Side-chain swaps in a nanobody against an OmpA-like domain

An isoleucine in a surface loop marks the site on the target, an OmpA-like domain-containing protein from Bacteroidota. All three binding loops (CDRs) of the starting nanobody meet this one side chain. Every structure here, like every rise or fall in binding, comes from computation and has not been checked by experiment.

Target sequence: MILRNVFFDTAKSSLRDASKTELNRLLKVLNDHPKIRIEISGHTDNVGSLSYNEKLSNDRAKSVVNYLIKNGISKSRLEFKGYAYEQAIADNNTKEGRQLNRRVEYKIL

Starting nanobody: QVQLVESGGGLVQAGGSLRLSCAASGSIENDRNIGWYRQAPGKQRELVAAIIRYGNTVYADSVKGRFTLSRDNAKNTVYLQMNSLKPEDTAVYYCNVVTGRFYWGQGTQVTVSS

Predicted complex (target, then binder):
Amino acid sequence: MILRNVFFDTAKSSLRDASKTELNRLLKVLNDHPKIRIEISGHTDNVGSLSYNEKLSNDRAKSVVNYLIKNGISKSRLEFKGYAYEQAIADNNTKEGRQLNRRVEYKIL
Amino acid sequence: QVQLVESGGGLVQAGGSLRLSCAASGSIENDRNIGWYRQAPGKQRELVAAIIRYGNTVYADSVKGRFTLSRDNAKNTVYLQMNSLKPEDTAVYYCNVVTGRFYWGQGTQVTVSS
């Protein structure tokens, strides 16, 4: 399941204030279902090298994980991984596609 | 391998409507990213509308309120309803499906006369 409205500015891993609404929805899911574990996956557009984007995507995923931990979710329930630009969901040749690719997703393990 | 066939393009006067269809040979279930892009002569291709996996829908600012994206899973078909068309909407419209790889249709011409 893709986190809605958890998007990032170019080259940034910090969370926008608008992302907190979607993250609070995720917190409710995690609190309502205390046994589930999730993986947070980070993603970038294709601007820059693979190694740069591996780090950036990993840092984006970490930002979400840190937010969840700060809000009471056990670290043992959370895994994260950066995928750089290797799992694009929209065309990187367009401005709007690059914005869609600068994202974080989660999936239930 | 996904094959995509667009239809529904044509010539229409400004203010008119068209409905584009994109028929897929493979499944277009909720775990796929499906989009419409357009490219006018001499312009860069731009995203028009997309369904992000699990149902999130996004639209380009230039088409919000005028275009509606929908899918019919039983027909493996995605639709772009285009209302209040403007000459600036004239372009070749491409359907795109992303499932590990990017799959593109051949495109369908939309021409909006003033």

Numbering is sequential along each chain and follows no antibody scheme. The isoleucine, target I89, touches binder N33, I52 and V98. Nearby, target D91 meets binder F102 and the framework residues Y37, R45 and W104, while CDR2 reaches the target's N-terminal segment. All swaps are in the binder. Each mutant is made from and compared with the template, meaning the best design so far.

Mutant 1 combines I52Q, Y54H and V58A in CDR2. In the template, I52 rests against target I2 and I89, Y54 against target M1, and V58 against target L100. Predicted binding is reduced, and the mutant cannot be placed reliably on the target. Loss of nonpolar surface is a plausible cause, although no single swap can be blamed.

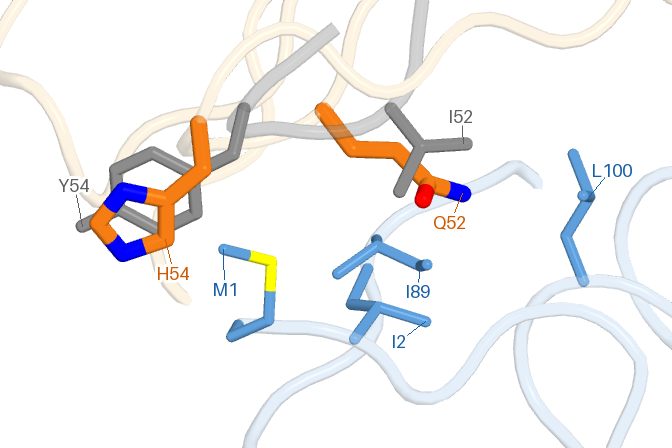
I52Q and Y54H, with old side chains in gray, new ones in orange, and target M1, I2, I89 and L100 in blue. In every panel, a dashed line is a polar contact in that particular model; the text follows the consensus of the predictions, so the two can differ.

Mutant 2 carries D31F, at a CDR1 position with no stable target contact. The swap is expected to hurt, and no dependable complex emerges. The contacts do not explain this result.

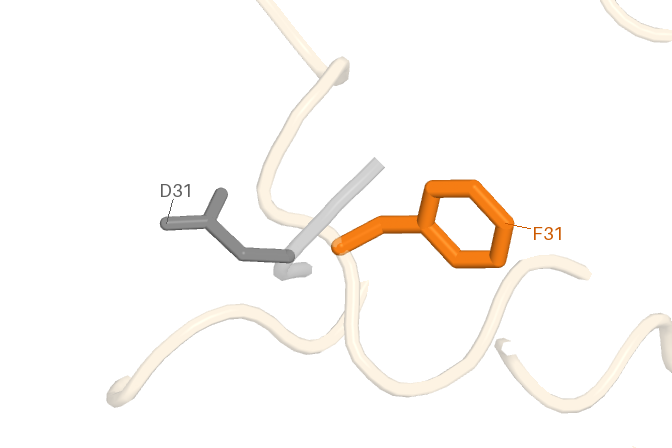
D31F, with no target residue close enough to be drawn.

Mutant 3 carries R53H in CDR2. The arginine touches target I2 and forms a salt bridge with target E105, while lying near the like charge of target R103. Computed binding goes down, and the binder's orientation is uncertain. With these CDR2 neighbours, losing the salt bridge may cost more than easing the repulsion returns.

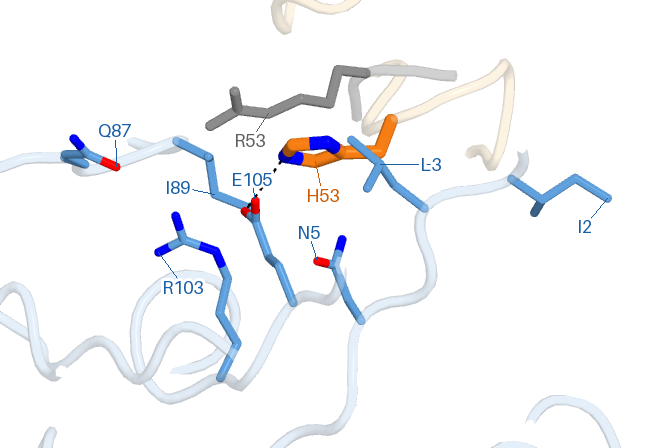
R53H among target residues including I2, R103 and E105.

Mutant 4 alters each CDR, with N33T, I52L and F102I. N33 touches target I89, I52 touches target I2 and I89, and F102 lies across target A88, A90 and D91. The predicted effect is negative, with no well-defined binding mode. Trading a flat ring for a branched side chain at 102 may contribute, but the three swaps are not separated.

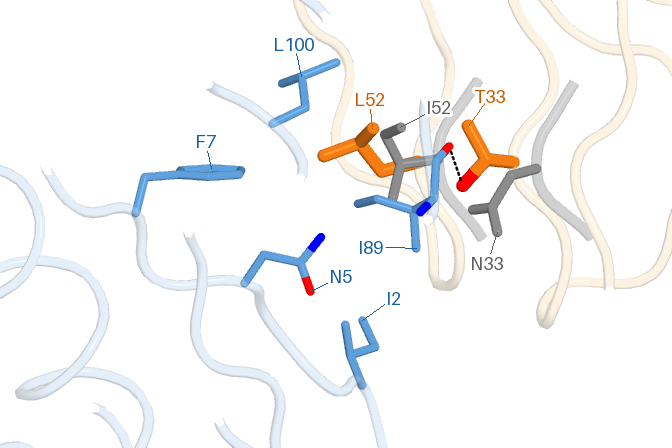
I52L and N33T with target I2, N5, F7, I89 and L100.

Mutant 5 combines N33D, Y54D and N56Q. The old residues contact target I89, M1 and R4 respectively, with N56 also hydrogen bonding to that arginine. The set is predicted to be deleterious and yields no trustworthy complex. One possible cost is placing a carboxylate, which prefers water, against the nonpolar target I89.

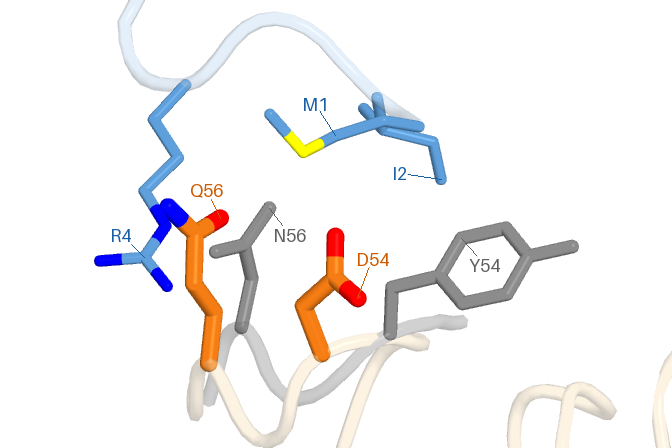
Y54D and N56Q laid onto the template's pose, with target M1, I2 and R4.

Mutant 6 combines I52L, Y54N and N56M, replacing the CDR2 residues that meet target I2 and I89, target M1, and target R4, respectively. Predicted binding is improved, and all three swaps enter the template. L52 keeps both isoleucine contacts and adds target L100. N54 touches target I2 and hydrogen bonds to its backbone, while M56 gives up the bond to target R4 but lies along both R4 and F7. Broader nonpolar contact and a backbone anchor probably account for the gain, which belongs to the set as a whole.

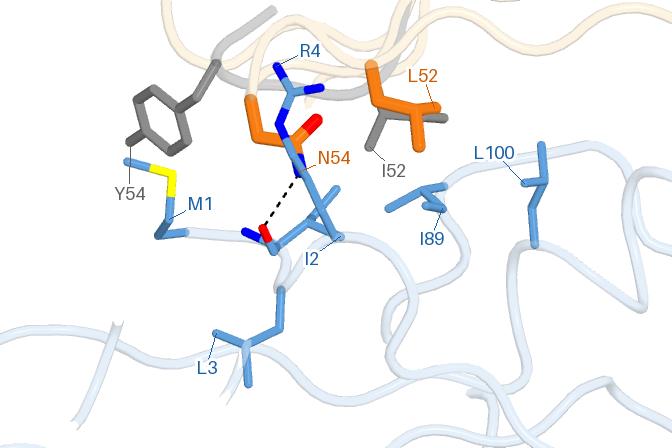
I52L and Y54N with target residues including M1, I2, I89 and L100.

Mutant 7 pairs N33R in CDR1 with V98T in CDR3, where both old residues touch target I89. Computed binding goes down sharply, and the nanobody finds no clear placement. A long charged side chain and a hydroxyl in place of a methyl are both likely to be poor partners for an isoleucine.

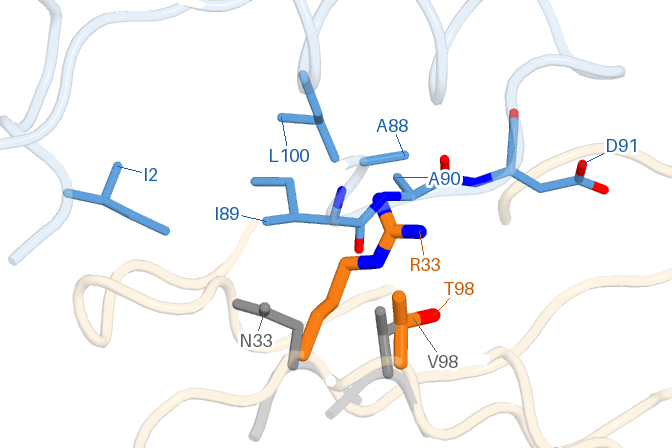
N33R and V98T laid onto the template's pose, with target residues including A88, I89, A90 and D91.

Mutant 8 carries L52V, N54W and G55W. L52 contacts target I2, I89 and L100, N54 bonds to the backbone of target I2, and G55 only grazes target R4. The predicted effect is strongly negative. V52 retains only target L100, W54 has no lasting partner, and W55 lies against target L3 and R4. The added aromatic contact apparently cannot make up for the shorter reach at 52 and the missing hydrogen bond.

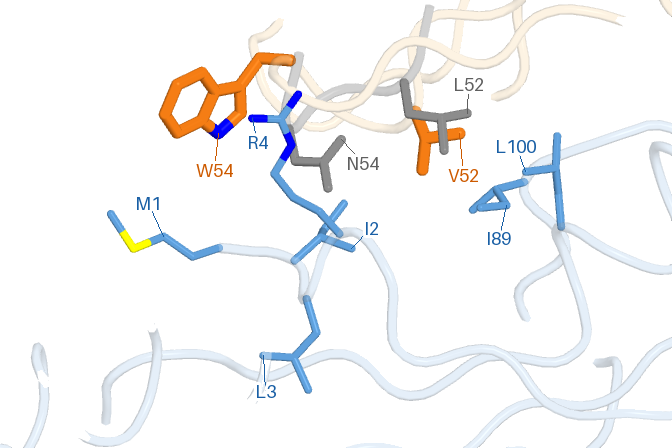
L52V and N54W with target residues including I2, L3, R4, I89 and L100.

Mutant 9 applies R53H to the current template, in which R53 touches target I2 and pairs with target E105. Computed binding goes up substantially, and the swap is kept. H53 rests against target E105 and hydrogen bonds to it. Binder L52 and N54 both leave target I2, and N54 now bonds to the backbone of target L3 and to target N5. The same swap is predicted to hurt in mutant 3, so its value depends on the three intervening CDR2 swaps. The compact ring may let N54, a tyrosine in that earlier mutant, settle into better hydrogen bonds.

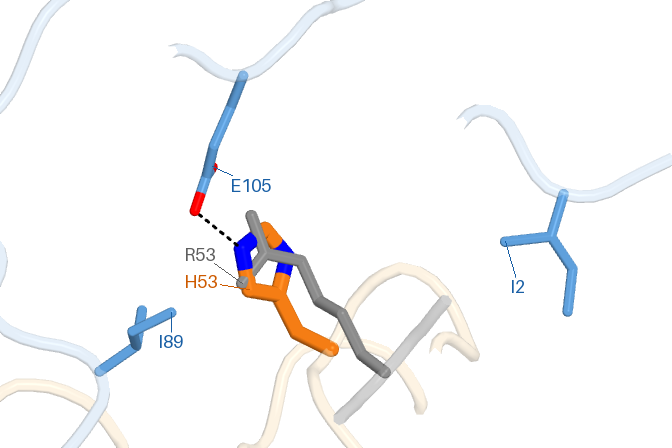
R53H with target I2, I89 and E105.

Mutant 10 carries H53S, replacing the ring that bonds to target E105. Predicted binding is greatly reduced. S53 merely brushes target I2, binder N54 trades its two bonds for the earlier one to the I2 backbone, and binder V58 loses target L100. Serine is probably too short to hold the loop as histidine does, so removing the arginine is not enough by itself.

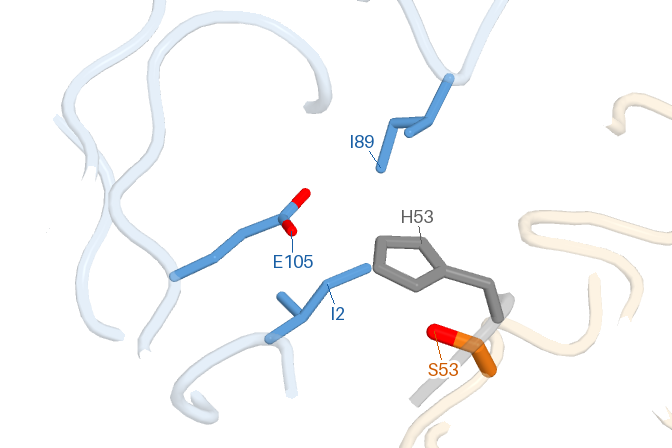
H53S with target I2, I89 and E105.

Mutant 11 combines L52N, G55F and V98F. L52 and V98 both contact target I89, and G55 is in marginal contact with target I2. The combination is expected to hurt severely, and its bound arrangement is unresolved. Making one partner of target I89 polar and another bulky may spoil the fit, and replacing glycine could also strain CDR2.

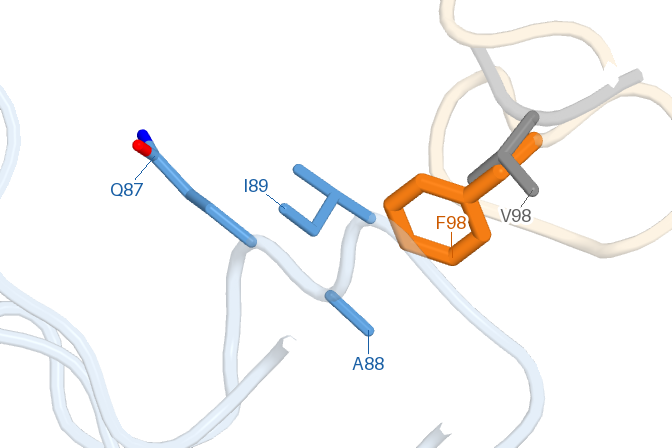
V98F laid onto the template's pose, with target Q87, A88 and I89.

Mutant 12 carries V98I alone, adding one carbon to a side chain that touches target I89. The swap is predicted to be strongly deleterious. I98 keeps that contact and adds target A90, so lost contacts offer no explanation. The space may simply be too tight for more than valine.

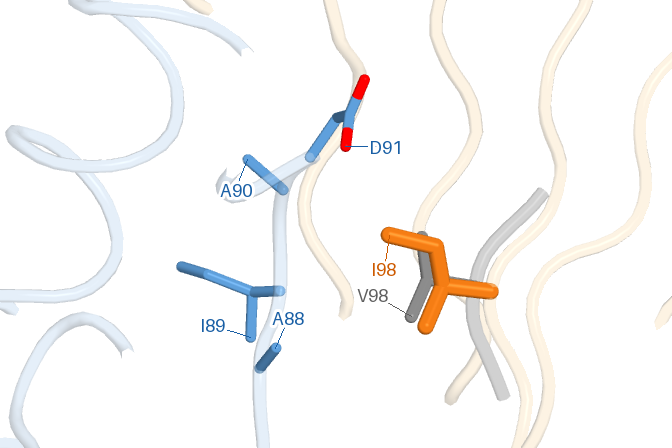
V98I with target A88, I89, A90 and D91.

Mutant 13 combines N54Q, V98F and F102D. N54 bonds to target L3 and N5, V98 meets target I89, and F102 covers target A88, A90 and D91. Computed binding goes down steeply, leaving no credible model of the complex. Each swap has a possible cost: altered hydrogen bond geometry at 54, crowding at 98, and a negative charge at 102 facing target D91.

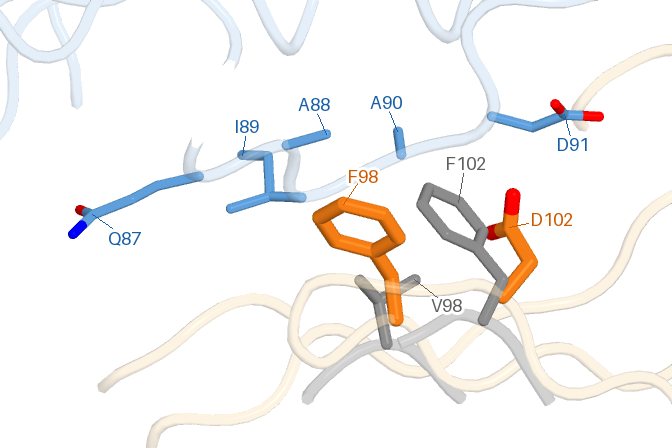
F102D and V98F laid onto the template's pose, with target Q87 through D91.

Mutant 14 carries L52I, restoring the starting residue where leucine now touches only target I89. The predicted effect is large and negative. I52 contacts both target I2 and I89, but binder N54 loses its bond to target N5. Isoleucine branches closer to the backbone than leucine, which may shift CDR2 enough to disturb that bond.

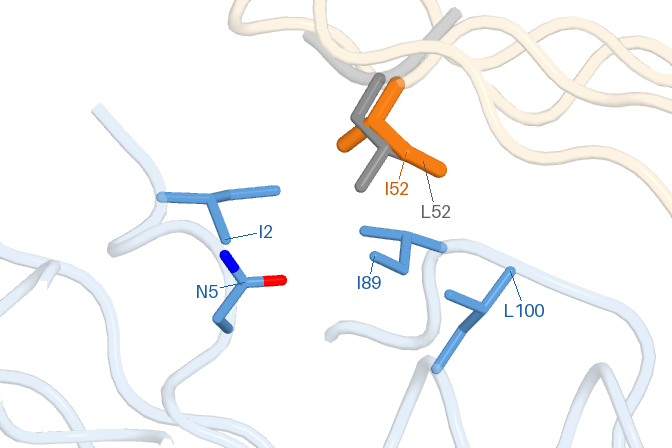
L52I with target I2, N5, I89 and L100.

Mutant 15 combines N33W, V58P and F102Y. N33 touches target I89, V58 touches target L100, and F102 spans target A88, A90 and D91. Predicted binding is much reduced, and the nanobody sits differently on the target. W33 makes a backbone-to-backbone hydrogen bond with target I89 and touches target A90, D91, T94, G97 and L100. P58 meets target E96, while Y102 bonds to target D91 and the backbone of target N92. These contacts belong to a rearranged complex, which suggests that the previous fit cannot accommodate the three swaps together.

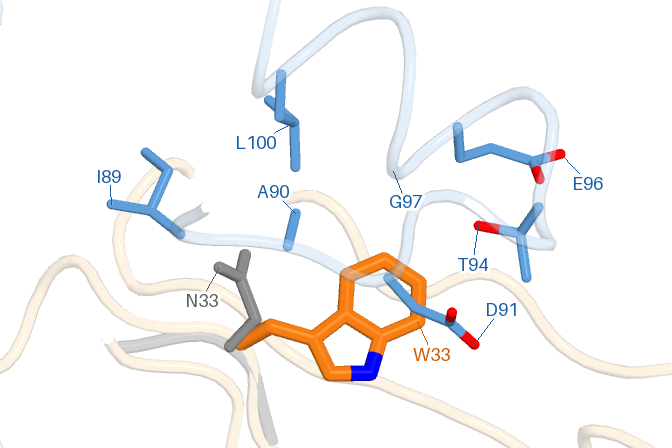
N33W, with the old binder laid onto the new pose, and target residues including I89, D91, T94 and L100.

Mutant 16 carries F102H, changing the CDR3 ring that covers target A88, A90 and D91. The swap is expected to hurt considerably, and no reliable placement is found. Histidine is smaller and more polar than phenylalanine, and is probably a poorer cover for the two alanines.

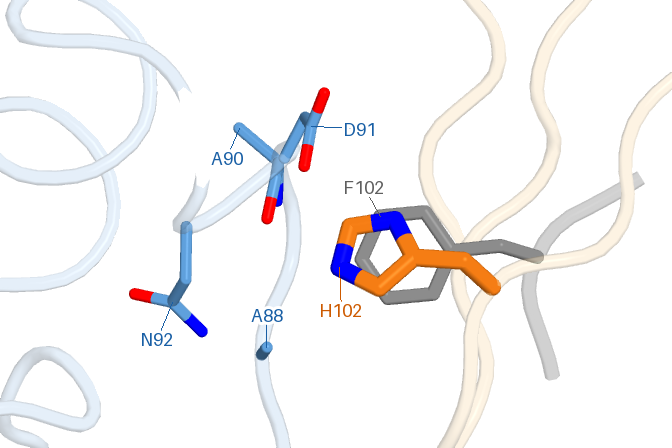
F102H with target A88, A90, D91 and N92.

Mutant 17 pairs N33A with R101K. N33 touches target I89, whereas R101 in CDR3 has no consistent partner. The pair is predicted to be beneficial, and both swaps join the template. A33 still touches target I89, and K101 remains free. Binder R32 now lies against target Q87 and I89 and bonds to the backbone of target A88, while binder H53 loses target E105. The small, nonpolar alanine may let CDR1 approach more closely, although its effect is not isolated from R101K.

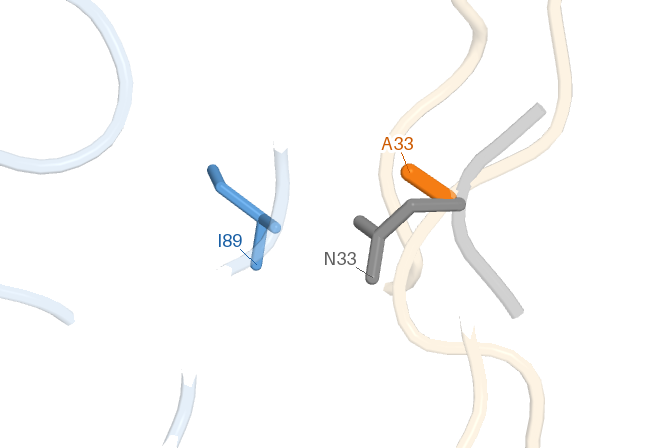
N33A with target I89.

Mutant 18 combines E29S, T57I and G100R, one in each CDR and none at a position in steady contact with the target. Computed binding goes down. The new side chains also find no partners, but binder R32 loses its bond to target A88, and binder M56 loses a contact it has in the template with target N5. An indirect effect through loop shape or charge seems likely.

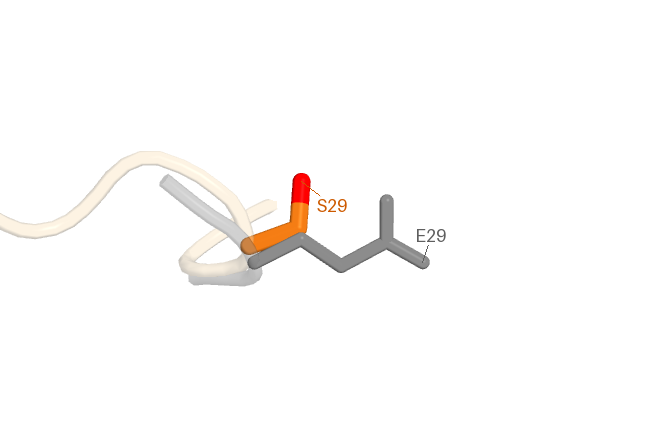
E29S, with no target residue near enough to be drawn.

Mutant 19 carries E29S and G100R without T57I, again replacing residues with no stable target contact. Predicted binding is strongly reduced. Neither new residue engages the target, and binder M56 again loses target N5, although binder H53 regains its bond to target E105. Comparison with mutant 18 suggests that T57I softens the loss. The contacts do not explain its size, though CDR3 may need the backbone freedom of glycine.

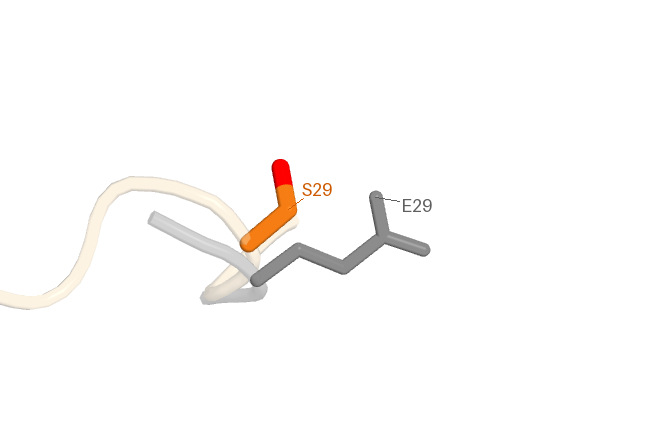
E29S, with no target residue within drawing range.

The best design overall is mutant 17, which differs from the start by N33A, I52L, R53H, Y54N, N56M and R101K. Its predicted binding is greatly improved over the starting nanobody, and its interface is modelled with confidence.

Final nanobody: QVQLVESGGGLVQAGGSLRLSCAASGSIENDRAIGWYRQAPGKQRELVAAILHNGMTVYADSVKGRFTLSRDNAKNTVYLQMNSLKPEDTAVYYCNVVTGKFYWGQGTQVTVSS

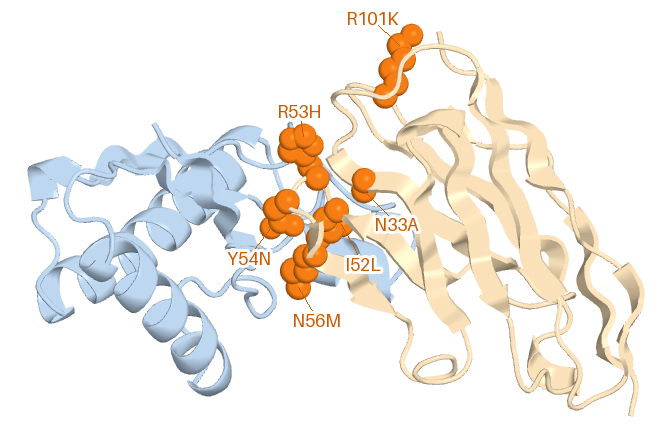
The whole final complex, with the target in pale blue, the binder in pale orange, and side chains that differ from the start as orange spheres.

The predictions favor a closely fitted nonpolar surround for target I89, made of binder A33, L52 and V98, with F102 covering the adjacent target A88, A90 and D91. Shape appears to matter as much as hydrophobicity, since L52I, V98I and F102H each cause a large predicted loss alone. Binder R32 adds a hydrogen bond to the backbone of this target loop. Binder Y37, R45 and W104 hold target D91, and binder L47 and V58 cover target L100, although none of these supporting residues is varied on its own.

Along the target's N-terminal segment, the predictions favor a short amide at binder position 54 to bond with target L3 and N5, and a flexible nonpolar side chain at 56 to lie across target R4, N5 and F7. Histidine is preferred at binder position 53, but only in the CDR2 that already carries L52, N54 and M56, and its bond to target E105 is absent from the best design. The predictions disfavor combinations that bring charge or bulk to binder positions 33 and 98, or a polar or shorter residue to 52. They also disfavor D31F and the pairing of E29S with G100R, even though those binder positions make no steady contact with the target.